# Fitting a helical minibinder to a CBS domain-containing protein

Our target, from a cyclic nucleotide-binding/CBS domain-containing protein of Chloroflexineae: MIANMDRLLGDEQRIHPAFGPELVRPIETATYPRDTVGALMTRGIVSVAGSAPLHDTTHLMRSRGITSVVVEPDAAGRWGIMTMRDVLKKIVREDRSLDGITVDHIATRPLITIAPDVSLKECARVMLEKNIRRIVVARDNHPIGIISETDIFRSVEEQA

Our starting minibinder, 63 residues long: MKTLDEKFDELYDDFEDSFEEEIEELKKSNPEYSGEIIEKIFDKLWSKFKKEFIEVQKEEKNL

This is the structural model for those sequences.
């Protein structure tokens, strides 16, 4: 396990930024009411193709300071998500080699999303119901941002 | 009684929450932050998480 945790972030072959797996997506510009997901979410997503190599993608995640990436639609049009938690559970704890593993080997489809006009209270309820701590915000079936329990909790603390 | 998976999830949650907090603080205090600073924060918290999980695994194997 320890050796695999080290190899997730190892430097044996770093990817130059110009050759990374990231796909560029437009940033959401609409304005949303104060007590909604859209007003609180982190705007923009980092996405990769499902065929992207796992190791390249974990390096991207480290360099961007993120613990999840959105995965581009499959042939059925389903978006996905890959999290560092899932990588650790499926690869590192099972002592599997990283070689030849793609994002789709780990990713979960379909992507669970929430609309940006949904209230923060309802968003928290959805997170509890589905046992998730982060949820991708999507409008018209396109991911536009991400919101976490911590985002919501911090918003409550700032109001008090 | 917590399982190894539950202990893992708790330690991972702490790592993730700490990382979010440090990144938010970095954005507020140094809006021209660099990727090198982000990587240093990640590596610091990752190292802590790794050490803590190793200790949890040792306890599970020791009867």
């Amino acid at each position: 396990m320890i050796a695999n945790m080290d190899r997730l972030l190892g430097d044996e072959q770093r990817i130059h930024p110009a050759f990374g797996p990231e796909l560029v997506r437009p940033i959401e510009t609409a304005t949303y009411p104060r007590d909604t997901v859209g007003a609180l979410m982190t705007r923009g997503i980092v996405s990769v193709a499902g065929s992207a190599p796992l190791h390249d993608t974990t390096h991207l995640m480290r360099s961007r300071g993120i613990t999840s990436v959105v995965v581009e639609p499959d042939a059925a049009g389903r978006w996905g998500i890959m999290t560092m938690r899932d990588v650790l559970k499926k690869i590192v704890r099972e002592d599997r080699s990283l070689d030849g593993i793609t994002v789709d080997h780990i990713a979960t489809r379909p992507l669970i999303t929430i609309a940006p006009d949904v209230s923060l209270k309802e968003c928290a309820r959805v997170m509890l119901e589905k046992n998730i701590r982060r949820i991708v915000v999507a409008r018209d079936n396109h991911p536009i941002g991400i919101i976490s329990e911590t985002d919501i909790f911090r918003s409550v603390e700032e109001q008090a | 009684m917590k399982t190894l998976d539950e202990k893992f999830d708790e330690l991972y949650d702490d790592f993730e929450d700490s990382f979010e907090e440090e990144i938010e603080e970095l954005k507020k205090s140094n809006p021209e932050y660099s990727g090198e600073i982000i990587e240093k924060i990640f590596d610091k918290l990752w190292s802590k998480f790794k050490k803590e999980f190793i200790e949890v695994q040792k306890e599970e194997k020791n009867l």

Let's look at the site. The binder's first helix faces a basic stretch of the target, including Arg85, Lys89, Arg133 and Arg134. Its second helix runs past target Arg62 and a hydrophobic patch around Met5, Leu8, Met84 and Leu88.

Every structure and outcome here is computed, and none is measured by experiment. We compare each mutant with the parent, meaning the best design so far. Changes are always in the binder.

## Along both helices

We begin with Leu4 to Trp, Asp9 to Gln and Glu39 to Asn, which together seem neutral for predicted binding. Salt bridges to target Arg85, Lys89 and Arg62 go, but Asn39 hydrogen-bonds to that same Arg62 and Trp4 reaches target Val92. The gains may offset the losses, and we keep the parent.

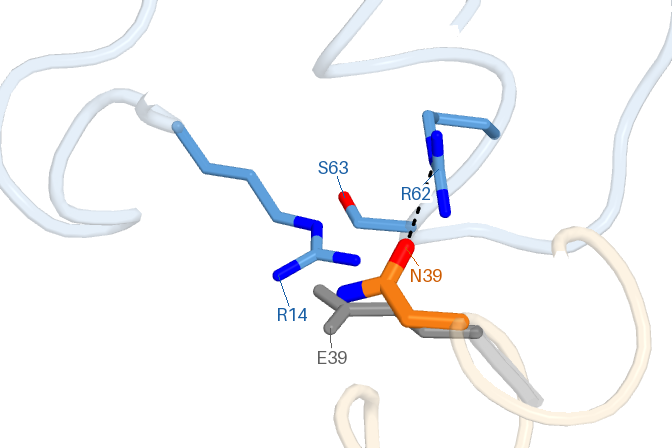
Glu39 to Asn beside target Arg14, Arg62 and Ser63, with the old side chain gray, the new one orange and target residues blue. These views use one predicted model apiece and draw its polar contacts as dashes; the text goes by what most predictions agree on, which may be fewer bonds.

For the mutant with Phe8 to Ile and Glu21 to Arg, predicted binding deteriorates. The Phe8 ring lies across target Leu88, Lys89 and Arg93, whereas Ile reaches only Val92. Binder position 21 has little contact either way, so I suspect the lost ring.

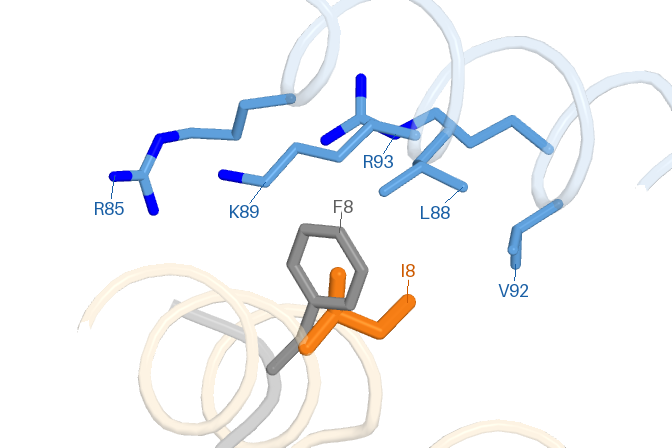
Phe8 to Ile among target Leu88, Lys89, Val92 and Arg93.

The expected effect of Phe19 to Trp with Glu20 to Asn is that binding gets neither stronger nor weaker. Trp19 adds a hydrogen bond to the backbone of target Gly65, perhaps compensating as position 20 gives up its bonds to target Arg134 and Ser148. The parent stays.

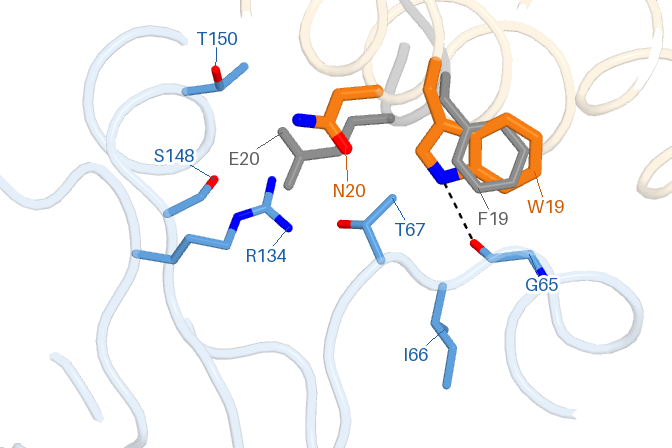
Phe19 to Trp and Glu20 to Asn near target Gly65, Arg134 and Ser148.

With Phe8 to Ser, Glu16 to Phe and Glu39 to Asn, modelled engagement with the target fades. Ser8 holds no lasting contact, and the binder shifts. Phe16 finds packing but cannot replace the salt bridges to target Arg85 and Arg134. Any of the three changes could contribute.

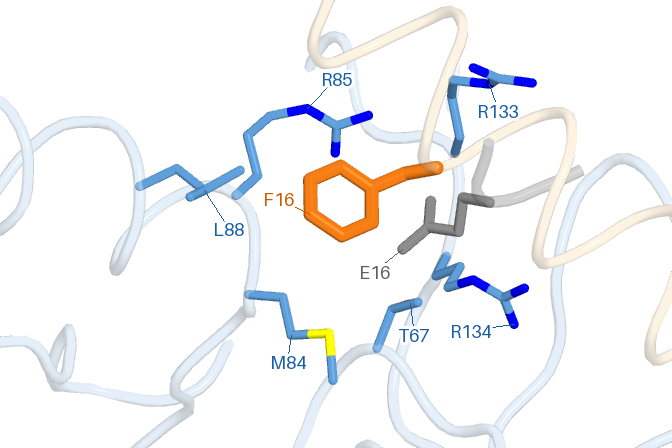
Glu16 to Phe among target Thr67, Met84, Arg85 and Arg134.

A quick look at Lys50 to Asp with Phe53 to Leu shows predicted binding about level. Asp50 trades a salt bridge with target Asp6 for a close like charge, while both new side chains rest against target Ile2. These effects may cancel, and we don't keep the pair.

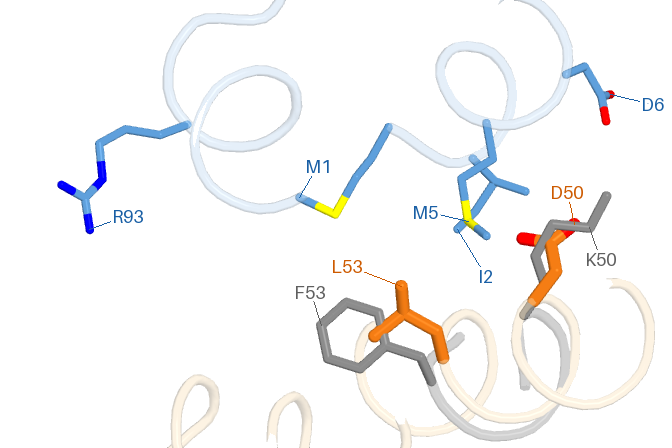
Lys50 to Asp and Phe53 to Leu near target Met1, Ile2, Met5 and Asp6.

## The hydrophobic patch and the arginines

For Lys7 to His, Asp13 to Tyr and Trp46 to Glu, predicted binding improves, and this mutant becomes the parent. Tyr13 lies against target Arg85 and Arg133 in place of two salt bridges, a plausible trade because aromatic rings pair well with arginine. Trp46 covers much of the target's hydrophobic patch, yet Glu46 touches only its Leu88, a loss that hardly explains a gain. His7 makes no stable contact. We can't credit any one change.

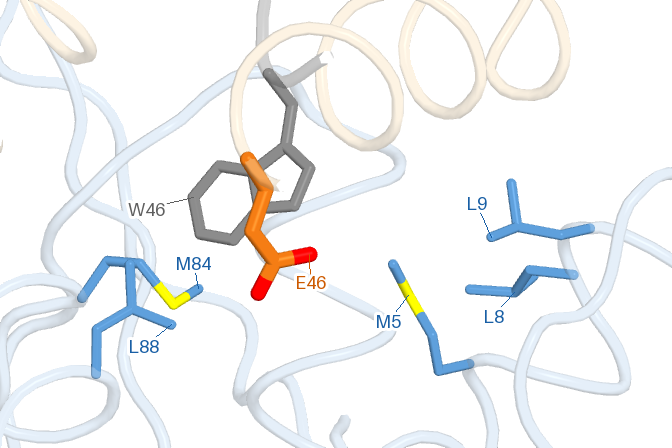
Trp46 to Glu against target Met5, Leu8, Leu9, Met84 and Leu88.

The computed effect of Glu39 to Trp with Asp43 to Glu is much weaker binding. Trp39 adds contact with target His59, but position 43 loses its salt bridge to target Arg62 despite keeping its charge. The binder also moves, perhaps to accommodate the larger side chains.

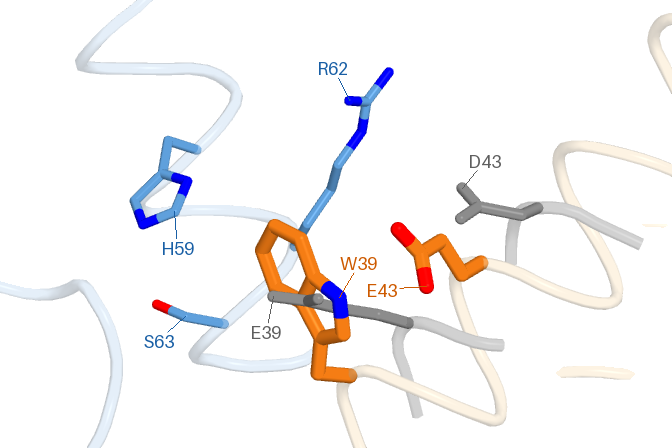
Glu39 to Trp and Asp43 to Glu beside target His59, Arg62 and Ser63.

With Tyr12 to Phe, Asp17 to Trp and Phe19 to Gln, predicted engagement falls sharply. The binder can't be placed reliably, so we reason from the parent. There, Tyr12 hydrogen-bonds to the backbone of target Arg85, Asp17 pairs with target Arg133, and Phe19 covers target Gly65 and Thr67. Losing the hydroxyl, the charge or the ring could each matter.

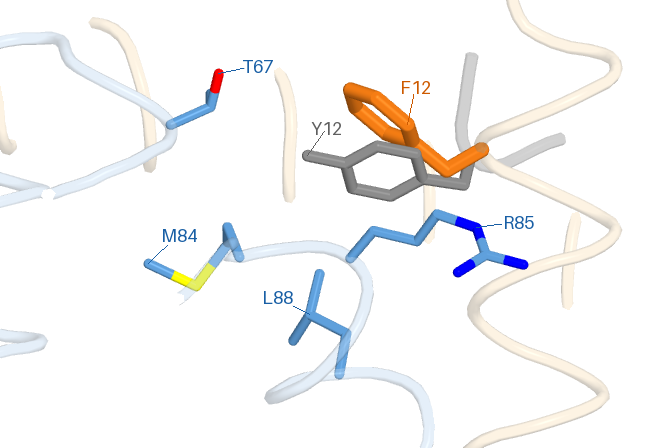
Tyr12 to Phe, laid onto the parent's pose, with target Met84, Arg85 and Leu88.

Now Asp9 to Glu with Glu16 to Tyr, which seems to hurt predicted binding badly. Again no dependable complex emerges. In the parent, Glu16 hydrogen-bonds to target Thr67 and bridges Arg133 and Arg134, so an uncharged ring may suit that spot poorly. Lengthening Asp9 could also disturb its pairing with target Arg85.

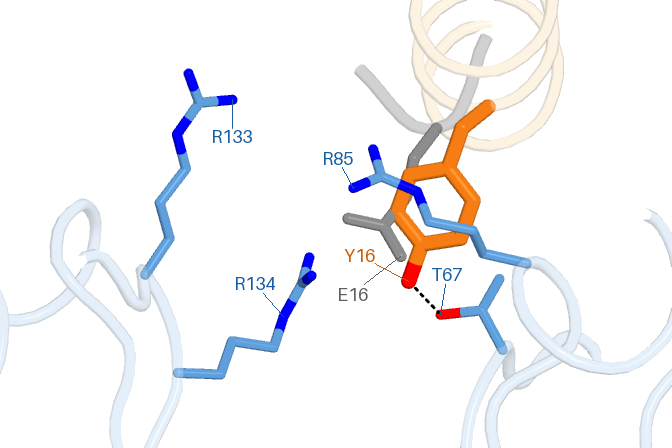
Glu16 to Tyr among target Thr67, Arg85, Arg133 and Arg134.

## The second helix and the edges of the site

For Ile37 to Ala with Lys50 to Asp, binding is predicted to improve, and we carry both forward. Position 37 has no lasting target contact before or after. Lys50 leans on target Val92, while Asp50 only grazes target Ile2 and Asn4. Elsewhere, binder Asp9 and Glu39 regain salt bridges to target Lys89 and Arg62, and binder Ile23 settles on target Gly65, so the benefit may be indirect. Remember that Asp50 was part of a neutral pair earlier, so its context may matter.

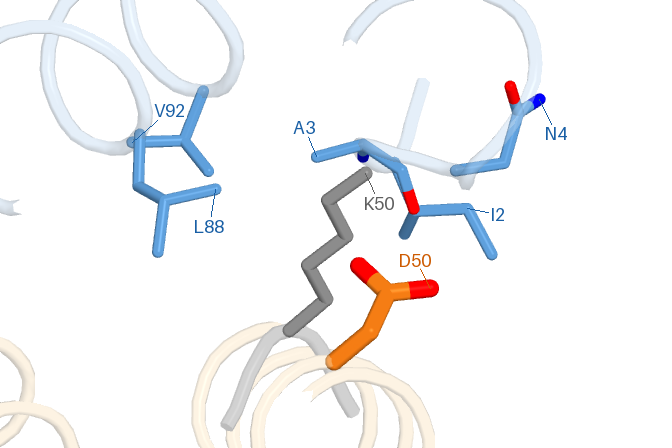
Lys50 to Asp near target Ile2, Asn4 and Val92.

The expected effect of Lys27 to Arg with Ile38 to Val is far weaker binding. Position 27 stays out of regular contact. Ile38 rests on target Arg64, which the shorter Val only brushes, and binder Ile23 comes off target Gly65. That extra carbon may help seat this end of the binder.

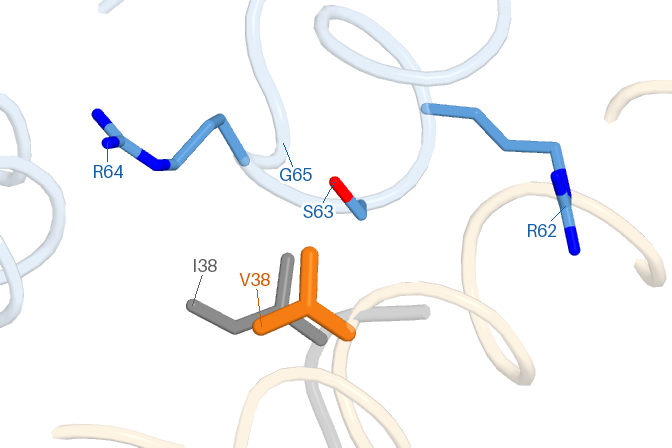
Ile38 to Val beside target Arg62, Ser63, Arg64 and Gly65.

Pair Ile38 to Val with Glu60 to Leu instead, and modelled engagement again drops steeply. Leu60 gains contact with target Val92 and Arg93, but Val38 again only skims target Arg64. The shared valine is our suspect, though we haven't seen it alone.

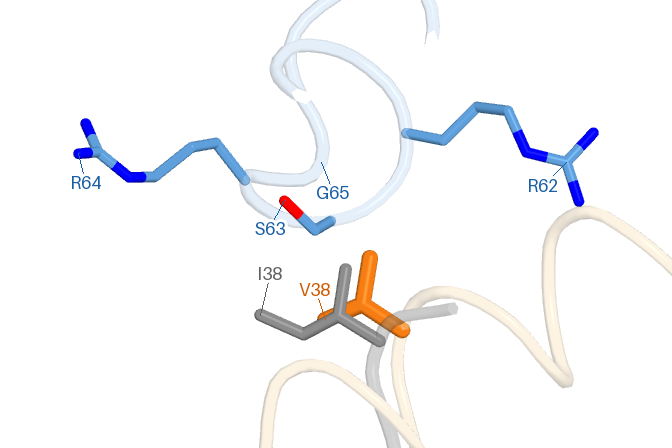
Ile38 to Val in this mutant, with target Arg62 through Gly65.

Next, Tyr13 to Glu with Ile54 to Leu seems to hurt predicted binding greatly. Glu13 forms a salt bridge with target Arg85 but loses the ring's packing against it, and neither residue at 54 holds a target contact. This suggests that these arginines favor an aromatic face over another acid here.

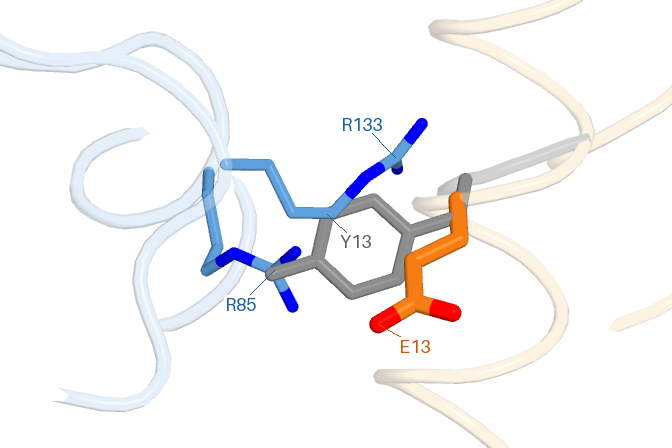
Tyr13 to Glu beside target Arg85 and Arg133.

For Tyr33 to Ala, Lys44 to Arg and Glu60 to Leu, computed binding deteriorates severely. None of the original side chains holds a target contact, and Leu60 adds one with target Arg93. Farther off, binder Glu39 loses its bridge to target Arg62. The local contacts don't explain this result.

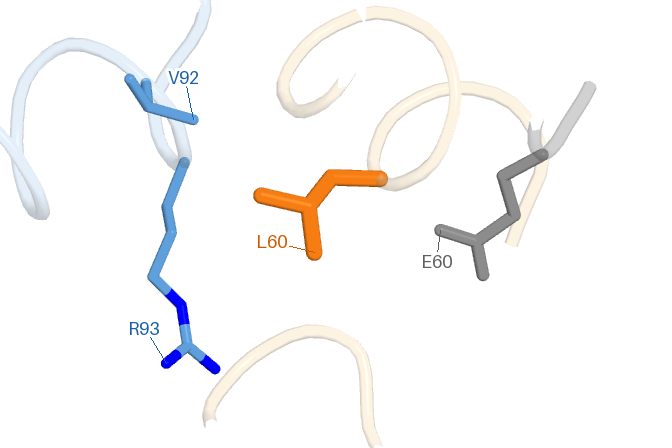
Glu60 to Leu near target Val92 and Arg93, with the old binder laid onto the new pose.

## Around target Met84 and Arg62

The predicted effect of Glu16 to Gln with Phe42 to Glu is much weaker binding, with no trustworthy placement. In the parent, Phe42 nestles among target Met5, Leu8, Arg62 and Met84, a largely greasy setting where a carboxylate is probably costly. Gln16 also lacks the charge that pairs with target Arg134.

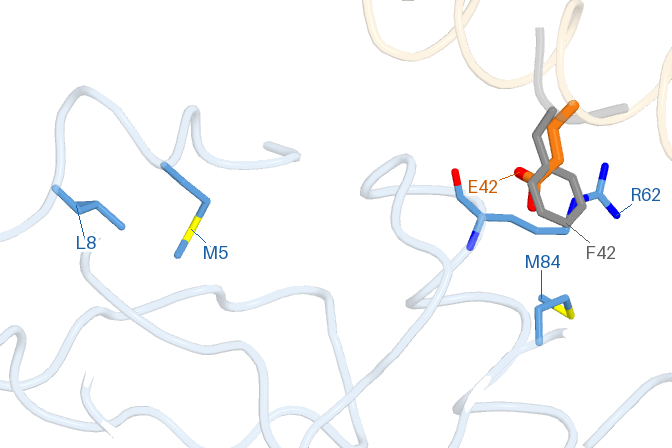
Phe42 to Glu among target Met5, Leu8, Arg62 and Met84.

With Phe42 to Tyr, Glu46 to Trp and Asp50 to Gly, expected engagement fades dramatically. Trp46 covers the hydrophobic patch again, Tyr42 hydrogen-bonds to the backbone of target Ile66, and Gly50 scarcely meets the target. Meanwhile binder Phe19, Ile23 and Ile38 lose their packing on target Thr67, Gly65 and Arg64. Filling one region may unseat another.

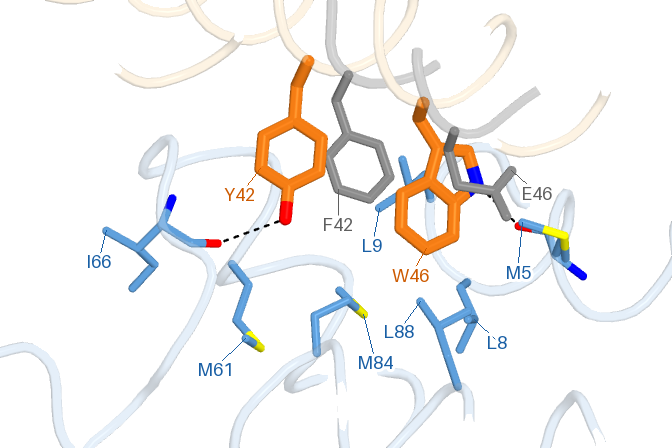
Phe42 to Tyr and Glu46 to Trp with target Met5, Leu9, Ile66 and Met84.

Take Tyr12 to Asp with Ile54 to Phe: predicted binding suffers heavily, and the binder's position is uncertain. The parent's Tyr12 lies on target Met84, Arg85 and Leu88, while its Ile54 has no regular partner. A short acid probably can't replace that ring, even beside an arginine.

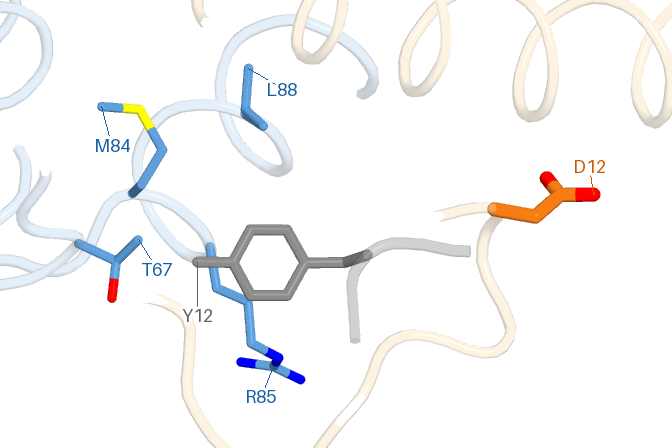
Tyr12 to Asp, laid onto the parent's pose, with target Met84, Arg85 and Leu88.

For Glu39 to His with Asp50 to Lys, modelled binding deteriorates greatly. His39 still touches target Arg62 but loses the salt bridge there and the hydrogen bond to target Ser63. Lys50 finds no lasting partner. Removing two acids may be costly against this basic site, although an earlier mutant carrying Asn39 held level.

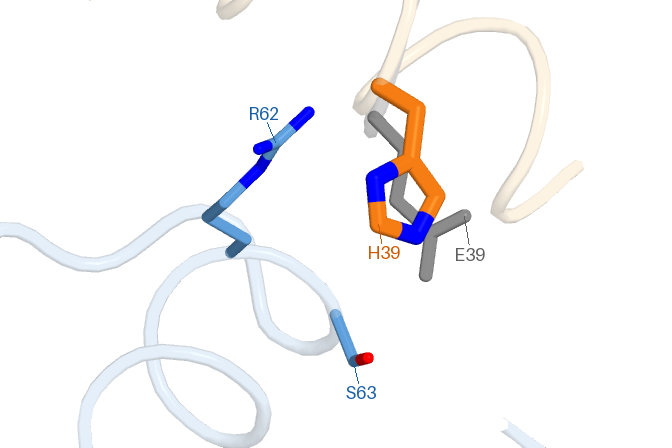
Glu39 to His beside target Arg62 and Ser63.

The expected effect of Asp9 to Thr, Tyr12 to Ile and Glu24 to Asn is far weaker binding, with no reliable complex to inspect. The parent's Glu24 only grazes target Arg154. The likelier causes are losing the Tyr12 ring and the bridges from Asp9 to target Arg85 and Lys89.

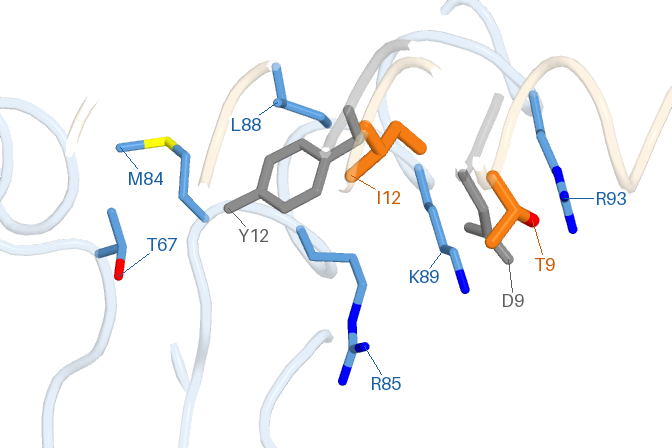
Tyr12 to Ile and Asp9 to Thr among target Met84, Arg85, Leu88 and Lys89.

## The interface as a whole

Our best design overall: MKTLDEHFDELYYDFEDSFEEEIEELKKSNPEYSGEAIEKIFDKLESKFDKEFIEVQKEEKNL

It carries Lys7 to His, Asp13 to Tyr, Trp46 to Glu, Ile37 to Ala and Lys50 to Asp. Its predicted binding is far better than the starting design's, and its interface is modelled with confidence.

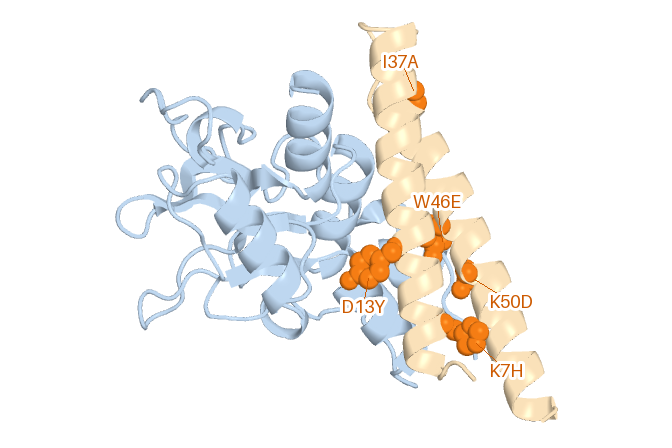
The final complex, with the target pale blue, the binder pale orange and the changed side chains as orange spheres.

So what does this target want? Our changes come in groups, so each preference is an inference. On the binder's first helix, the predictions favor aromatics flanked by acids. Phe8, Tyr12 and Tyr13 cover the target surface around Arg85 and Leu88, while binder acids at 5, 9, 16, 17 and 20 meet the target's positive charges. Every mutant replacing Glu16 fares worse, whereas amides at 9 and 20 appear in neutral mutants.

On the second helix, the predictions favor Ile38 against target Arg64, Glu39 and Asp43 at target Arg62, and Phe42 in the hydrophobic patch, with acids at binder positions 46 and 50 in this background. They argue against stripping the central rings, shortening Ile38 or charging position 42, and against adding bulk that gains contacts at the cost of packing along target Arg64 to Thr67.